# Interface substitutions in a minibinder against a transposase zinc-finger protein

The starting design was a 91-residue minibinder that laid two helices across the β-strands of its target, a transposase IS204/IS1001/IS1096/IS1165 zinc-finger domain-containing protein from Bacillota.

Target sequence: MDEIIKLLDQNLEYIIHKIIDDTIFINVVSNRETVICPYCDTPSSKVHSHYERSLQDLPIQGKKVRVILNNKKMFCNNPGCNHTTFAESFDFLNFKATKTKRLENEIIIRIIS

Starting design: SEEARRVGRELENFARWMFDFVMRKHRLKESGKGKVSDEEKRAADRRFIREGKELSRKIHALPEDTDEERKRMARKIDRLIRHGSYFLLNQ

Predicted structure:
Amino acid sequence: MDEIIKLLDQNLEYIIHKIIDDTIFINVVSNRETVICPYCDTPSSKVHSHYERSLQDLPIQGKKVRVILNNKKMFCNNPGCNHTTFAESFDFLNFKATKTKRLENEIIIRIIS
Amino acid sequence: SEEARRVGRELENFARWMFDFVMRKHRLKESGKGKVSDEEKRAADRRFIREGKELSRKIHALPEDTDEERKRMARKIDRLIRHGSYFLLNQ
């Protein structure tokens, strides 16, 4: 399971999974302590809050996959920035997406083939 | 060993309890029909920390002649202890 999660994003860490009916639920966290503010490029290690994100990913052996991510919201440490806080982002997700990029790409491939 | 099997069952029960709490929070959030109170989250977190430390101690005290099973259990409990509170306490 660890290797599968690292293929999704190297900044993710696998914690636990369970299979309920036809769905695999996988809990993951970020291993980054310092996150760059996307608005001013100032690094921050000061966490504002944690919130759950639920994301759909590619099926594994015919079972649906649901990734439960503990996402961080950070304080921006730059007093000159117009933004007080920002959410940690990931390359495997488009902004505000509820599906991983690799699932979105697989859906597109199946539609056009 | 019987001790390793007993500690392994304790680890499975601990992980199941934590997962069941997280899933209850998830389903309430998804449904929009309620939420787990902050007091209930903090109580779950206190129990998680207390029981996780005790279980970690038991796992790390297992004889080295159960080495592969002990290493697997140690990795699992260490992961849970390091990160589990975030899942119990998050919104």

On binder helix 1, F19 and M23 met a hydrophobic patch around target F25, while H26 and K29 reached target E52. Helix 3 ran from target I15 past V29 to N70, and the binder's terminal loop lay alongside target H50 to E52. All structures and outcomes were computed, with each effect inferred from a modelled interface rather than measured.

Each design was made from the best one so far, called the parent. Substituted residues always belong to the binder.

## Design 1: F19H, L80I and F87V

F19 lay against target K18, I20 and F25, L80 against target I16, and F87 across target I15, N27, V28, V29, I68 and N70. Together, the substitutions yielded a far looser predicted binder, which could not be placed reliably. Losing both phenyl rings probably removed important packing, although the individual effects were not separable.

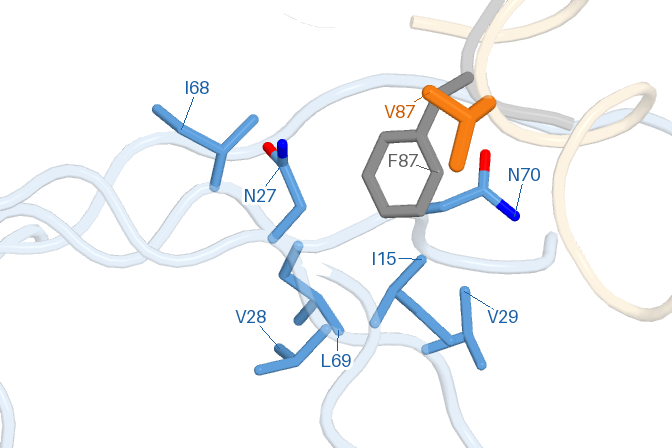
F87V overlaid on the parent's pose near target I15, V29 and I68, with the old side chain gray, the new one orange and target residues blue. In every panel, a dashed line is a polar contact in that particular model; a bond that most other predictions lack is treated as absent in the text.

## Design 2: M23I, R79D and Y86L

M23 touched target F25, and Y86 target H50 and N70. R79 rested on target Y14 and I15, hydrogen bonding to the latter's backbone. The variant's affinity was estimated to be lower than the parent's. In a shifted pose, I23 reached target K18, I20 and F25, but L86 only grazed target N70 and D79 sat near target E13. Repulsion between these acids and lost aromatic packing may both have contributed.

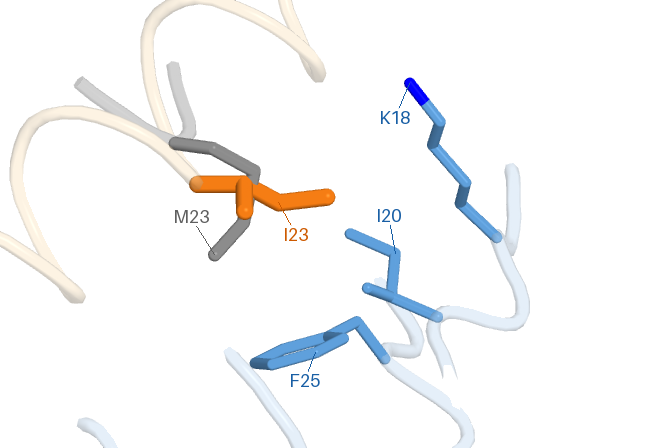
M23I beside target K18, I20 and F25.

## Design 3: F19R

F19 occupied the patch formed by target K18, I20 and F25. The prediction was that arginine here greatly weakened binding. No dependable pose emerged, plausibly because a positive charge suited neither the nonpolar surface nor the neighbouring lysine.

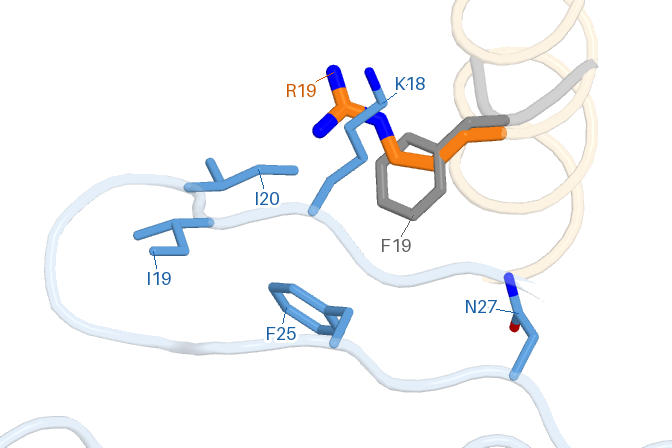
F19R overlaid on the parent's pose near target K18, I20 and F25.

## Design 4: F19L

Leucine replaced the ring contacting target K18, I20 and F25 with a smaller hydrophobic group. In the model, this appeared to impair binding severely, leaving the binder's position uncertain. Hydrophobicity alone seemed insufficient in this parent, which may have depended on the ring's broad face.

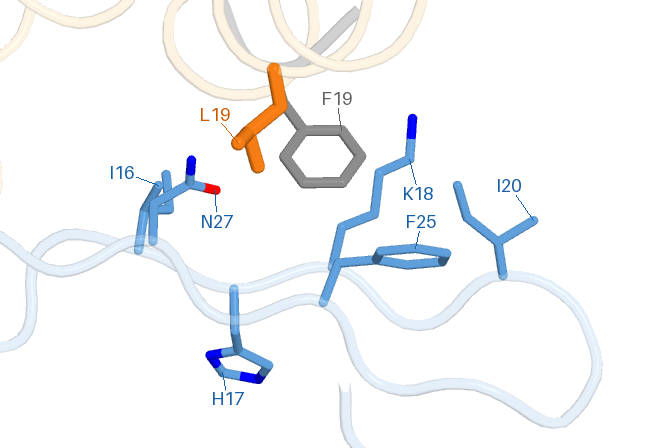
F19L beside target K18, I20 and F25.

## Design 5: F87H

F87 spanned a largely nonpolar surface including target I15, V29 and I68. The histidine variant was expected to bind more weakly than the parent. H87 made no persistent contact, and the binder shifted, separating H26 from target E52. The more polar ring was probably a poor match for this surface.

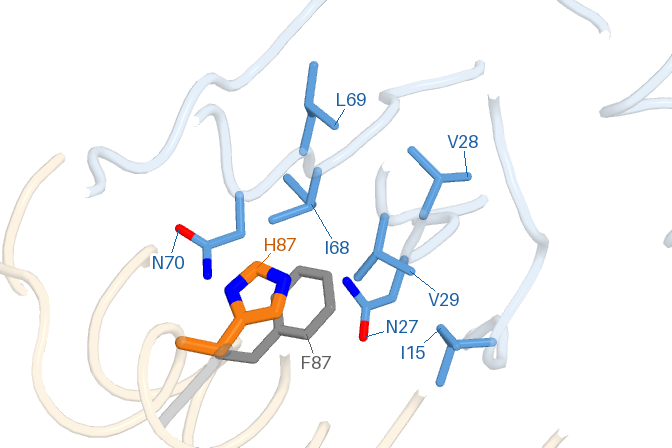
F87H beside target I15, V29, I68 and N70.

## Design 6: F19V, H26N and Y86S

F19 covered the target F25 patch, H26 touched target I68 and hydrogen bonded to target E52, and Y86 met target H50 and N70. Shortening all three yielded a much looser predicted binder with no reliable placement. Packing was probably lost on both helices, but no single substitution could be blamed.

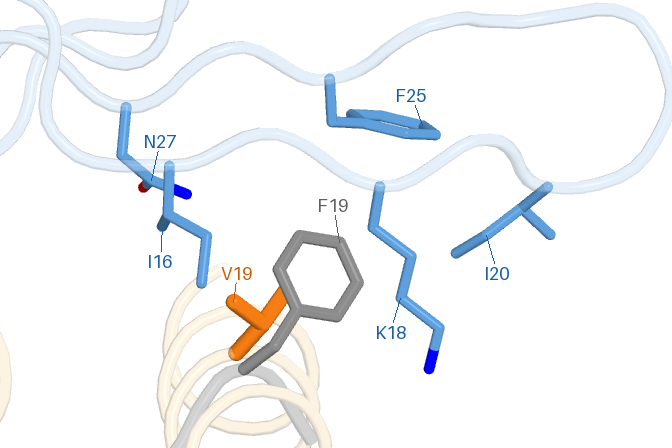
F19V beside target K18, I20 and F25.

## Design 7: H26E, R79I and N90A

H26, R79 and N90 hydrogen bonded to target E52, the I15 backbone and N70, respectively. The variant's estimated affinity fell far below the parent's, and its pose was unresolved. Removing these bonding groups while placing an acid near target E52 may have been responsible.

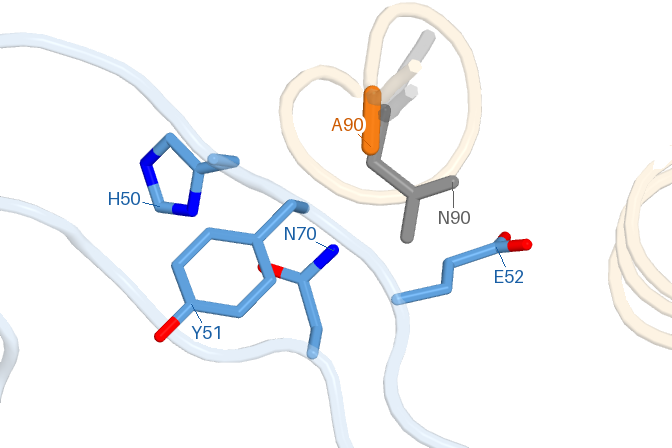
N90A beside target H50, Y51, E52 and N70.

## Design 8: F87V

F87, which reached from target I15 to N70, was changed to valine alone. The model suggested that this weakened binding sharply. V87 touched only target N70, while L80 lost target I16 and the terminal loop lost target E52. Valine was probably too short to fill the site.

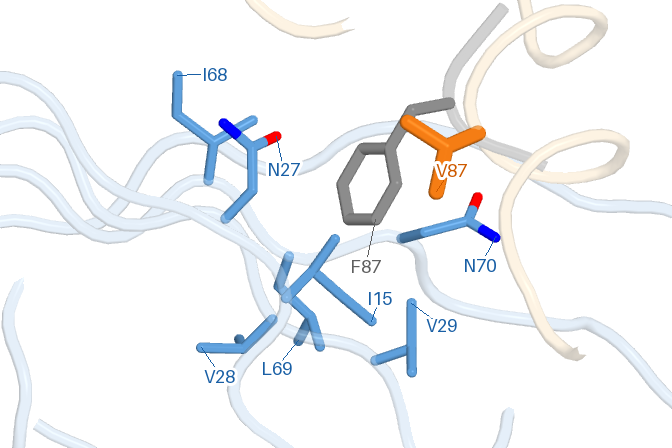
F87V beside target I15, V29, I68 and N70.

## Design 9: M23L, K29R and R79I

M23 touched target F25, while K29 and R79 hydrogen bonded to the target backbone at E52 and I15. The combination appeared to improve modelled binding and became the parent.

L23 contacted target K18 as well as F25, R29 formed a salt bridge with target E52, and I79 lay against target E13 and I15. F19 exchanged target I20 for H17, I26 and N27, and H26 let go of target E52. Added packing and the charge pair plausibly outweighed the lost hydrogen bonds, although no substitution was tested alone. R79I had also been in design 7, so its accompanying substitutions evidently mattered.

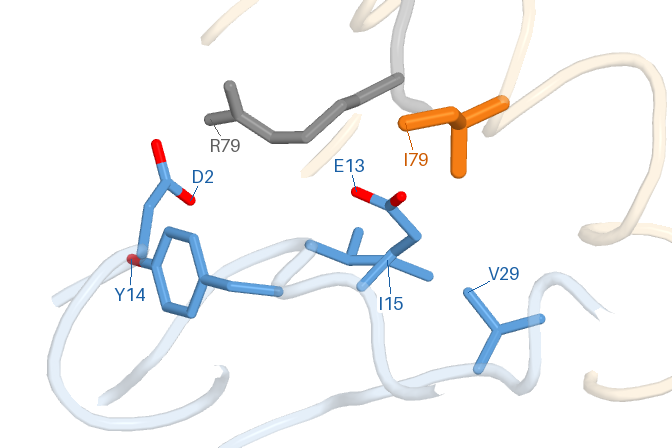
R79I beside target E13, Y14 and I15.

## Design 10: F19L

In the new parent, F19 contacted target I16, H17, K18, F25, I26, N27 and I68. The leucine variant was expected to bind on par with the parent and was not kept. L19 retained target I16 to K18, while binder V22 gained target I68 and H26 regained its bond to target E52. The same substitution had been very costly in design 4, suggesting that the revised interface depended less on this ring.

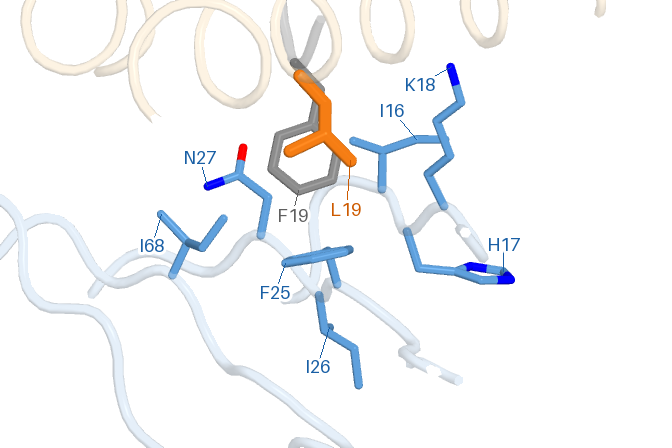
F19L beside target I16, H17, K18 and F25.

## Design 11: D20W, F87Q and N90Y

D20 formed a salt bridge with target K18, F87 touched target N27, V29, L69 and N70, and N90 hydrogen bonded to target N70. The substitutions yielded a looser predicted binder. W20 found no lasting partner, Q87 hydrogen bonded to target N27 but lost target V29, and Y90 met target H50. The new contacts apparently did not repay the lost packing and salt bridges, including one between binder R75 and target E13.

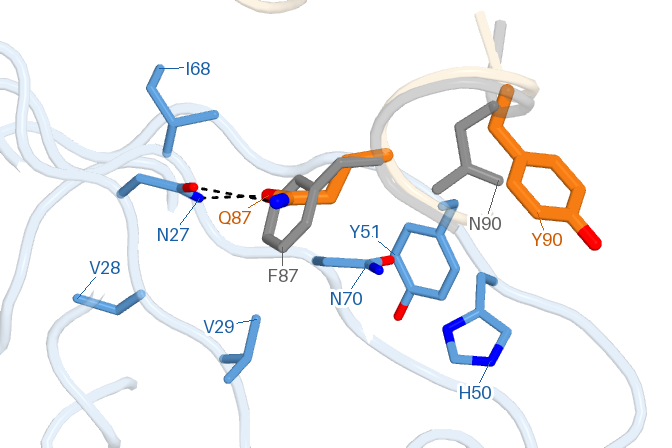
F87Q and N90Y beside target N27, V29, H50 and N70.

## Design 12: E10K, H26R and R75E

E10 had no stable target contact, H26 hydrogen bonded to target S54, and R75 paired with target E13 near target K6. Affinity was estimated to be far lower than the parent's. The binder adopted a different pose, in which none of the new residues steadily engaged the target. Charge reversal opposite target E13 was one possible cause.

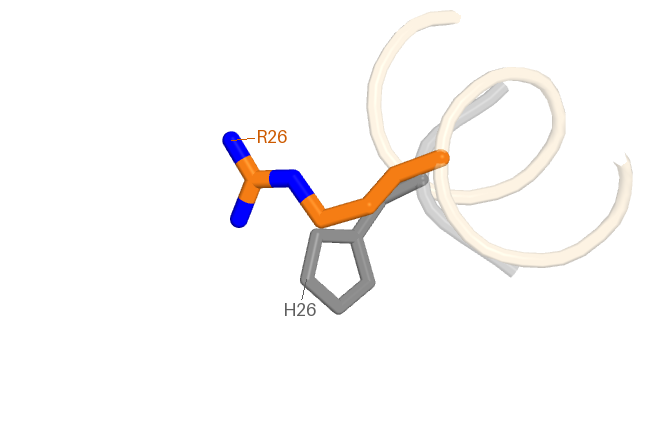
H26R with the parent overlaid on the new pose, where no target residue is near enough to be drawn.

## Design 13: F87I

Isoleucine replaced the ring lying against target N27, V29, L69 and N70. The prediction was that this left binding essentially unchanged, and the parent was retained. I87 held target V29 and N70, although F19 lost target I68 and I79 lost target I15. A sufficiently large aliphatic group seemed able to stand in for the ring.

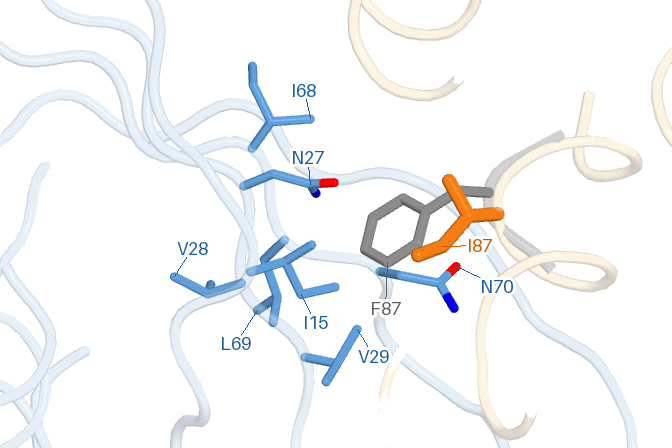
F87I beside target N27, V29 and N70.

## Design 14: L23A

L23 rested against target K18 and F25. Truncation to alanine appeared to impair modelled binding greatly, and no trustworthy pose remained. A methyl group probably could not reach the patch that methionine, isoleucine and leucine had all contacted.

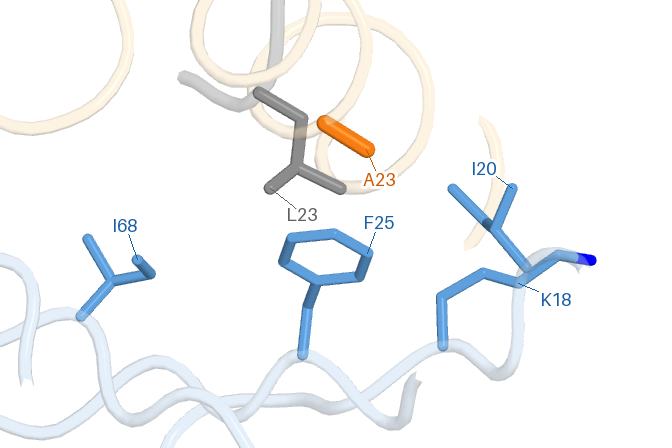
L23A beside target K18, I20 and F25.

## Design 15: R82E

R82 made only glancing contact with target E33. The glutamate variant was expected to bind about as well as the parent and was not carried forward. E82 lay near target E33 despite their like charges, perhaps because solvent can screen repulsion at the edge of an interface.

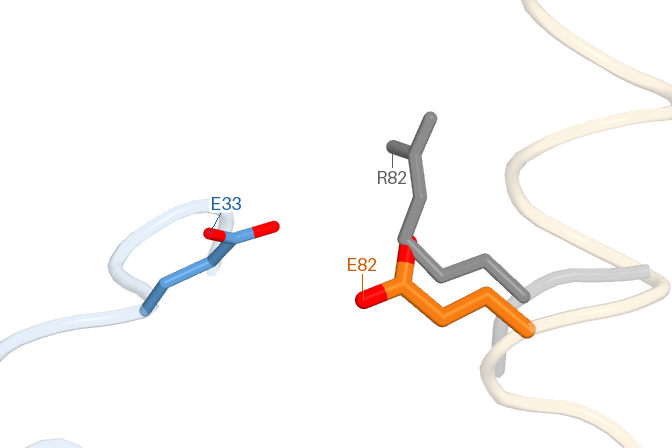
R82E beside target E33.

## Design 16: F87M

F87 contacted target N27, V29, L69 and N70. Methionine here yielded a tighter predicted binder, which became the parent. M87 touched target V29 and N70, and H26 recovered its hydrogen bond to target E52, while F19 lost target I26 and N90 lost its bond to target N70. A flexible side chain may have let the helices settle better, but the contacts alone did not explain the gain.

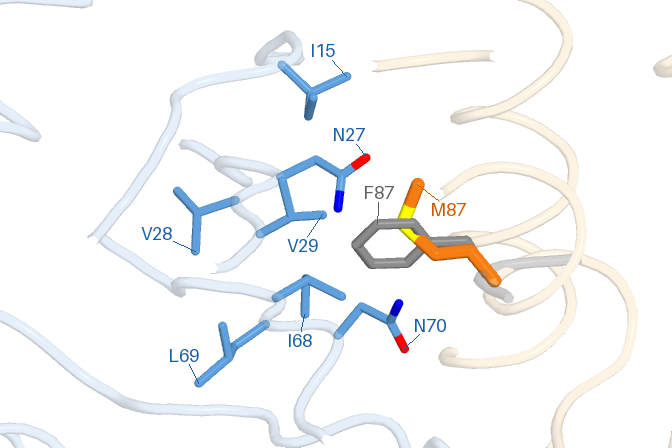
F87M beside target N27, V29 and N70.

## Design 17: A15I, L23A and H83N

A15 brushed target I16, L23 met target K18 and F25, and H83 lay against target V29. The variant's affinity was estimated to be far below the parent's, and its placement was uncertain. L23A might have sufficed, given design 14, leaving the effects of the other two unknown.

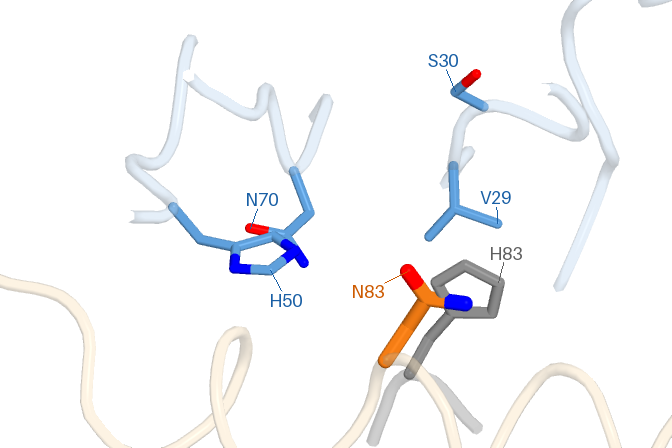
H83N beside target V29, S30, H50 and N70.

## The final design

Design 16 was the best overall. It carried M23L, K29R, R79I and F87M, had a confidently modelled interface, and was predicted to bind far better than the starting design.

Final sequence: SEEARRVGRELENFARWMFDFVLRKHRLRESGKGKVSDEEKRAADRRFIREGKELSRKIHALPEDTDEERKRMARKIDILIRHGSYMLLNQ

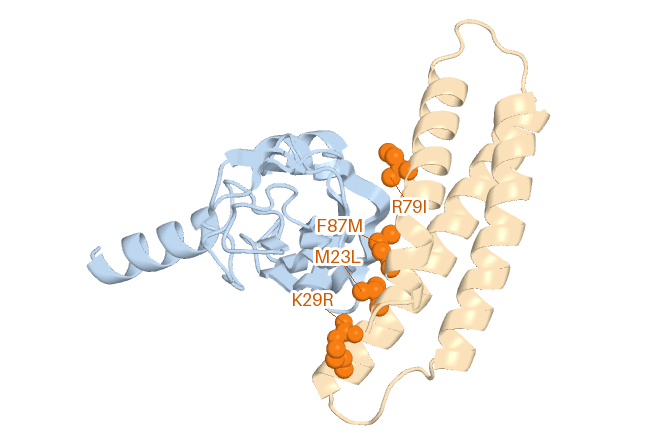
The final complex, with the target pale blue, the binder pale orange and side chains that differ from the start as orange spheres.

## What this target wants from a binder

The predictions favored two hydrophobic anchors on the target's strands. On helix 1, binder positions 19 and 23 covered the surface around target K18 and F25. Phenylalanine was the dependable choice at 19, with leucine tolerated only in an improved parent. Position 23 called for a substantial nonpolar side chain such as leucine.

On helix 3, position 87 favored a large nonpolar group against target V29 and N70. Methionine did best, and isoleucine roughly matched phenylalanine. Binder I79, H83 and Y86 extended this face over target I15, V29 and H50.

Polar contacts flanked the anchors. Binder D20 and R29 formed salt bridges with target K18 and E52, H26 hydrogen bonded to target E52, and K76 to the target backbone at Y14 and I15, although none was tested in isolation.

The predictions argued against small residues at the anchors (A23, V87) and against polar or charged ones there (R19, H87). Acids facing target E13 or E52 were also suspect, but appeared only in combinations, whereas peripheral position 82 tolerated charge reversal. Because tolerance could change with the parent, a substitution is worth reassessing once its neighbours have changed.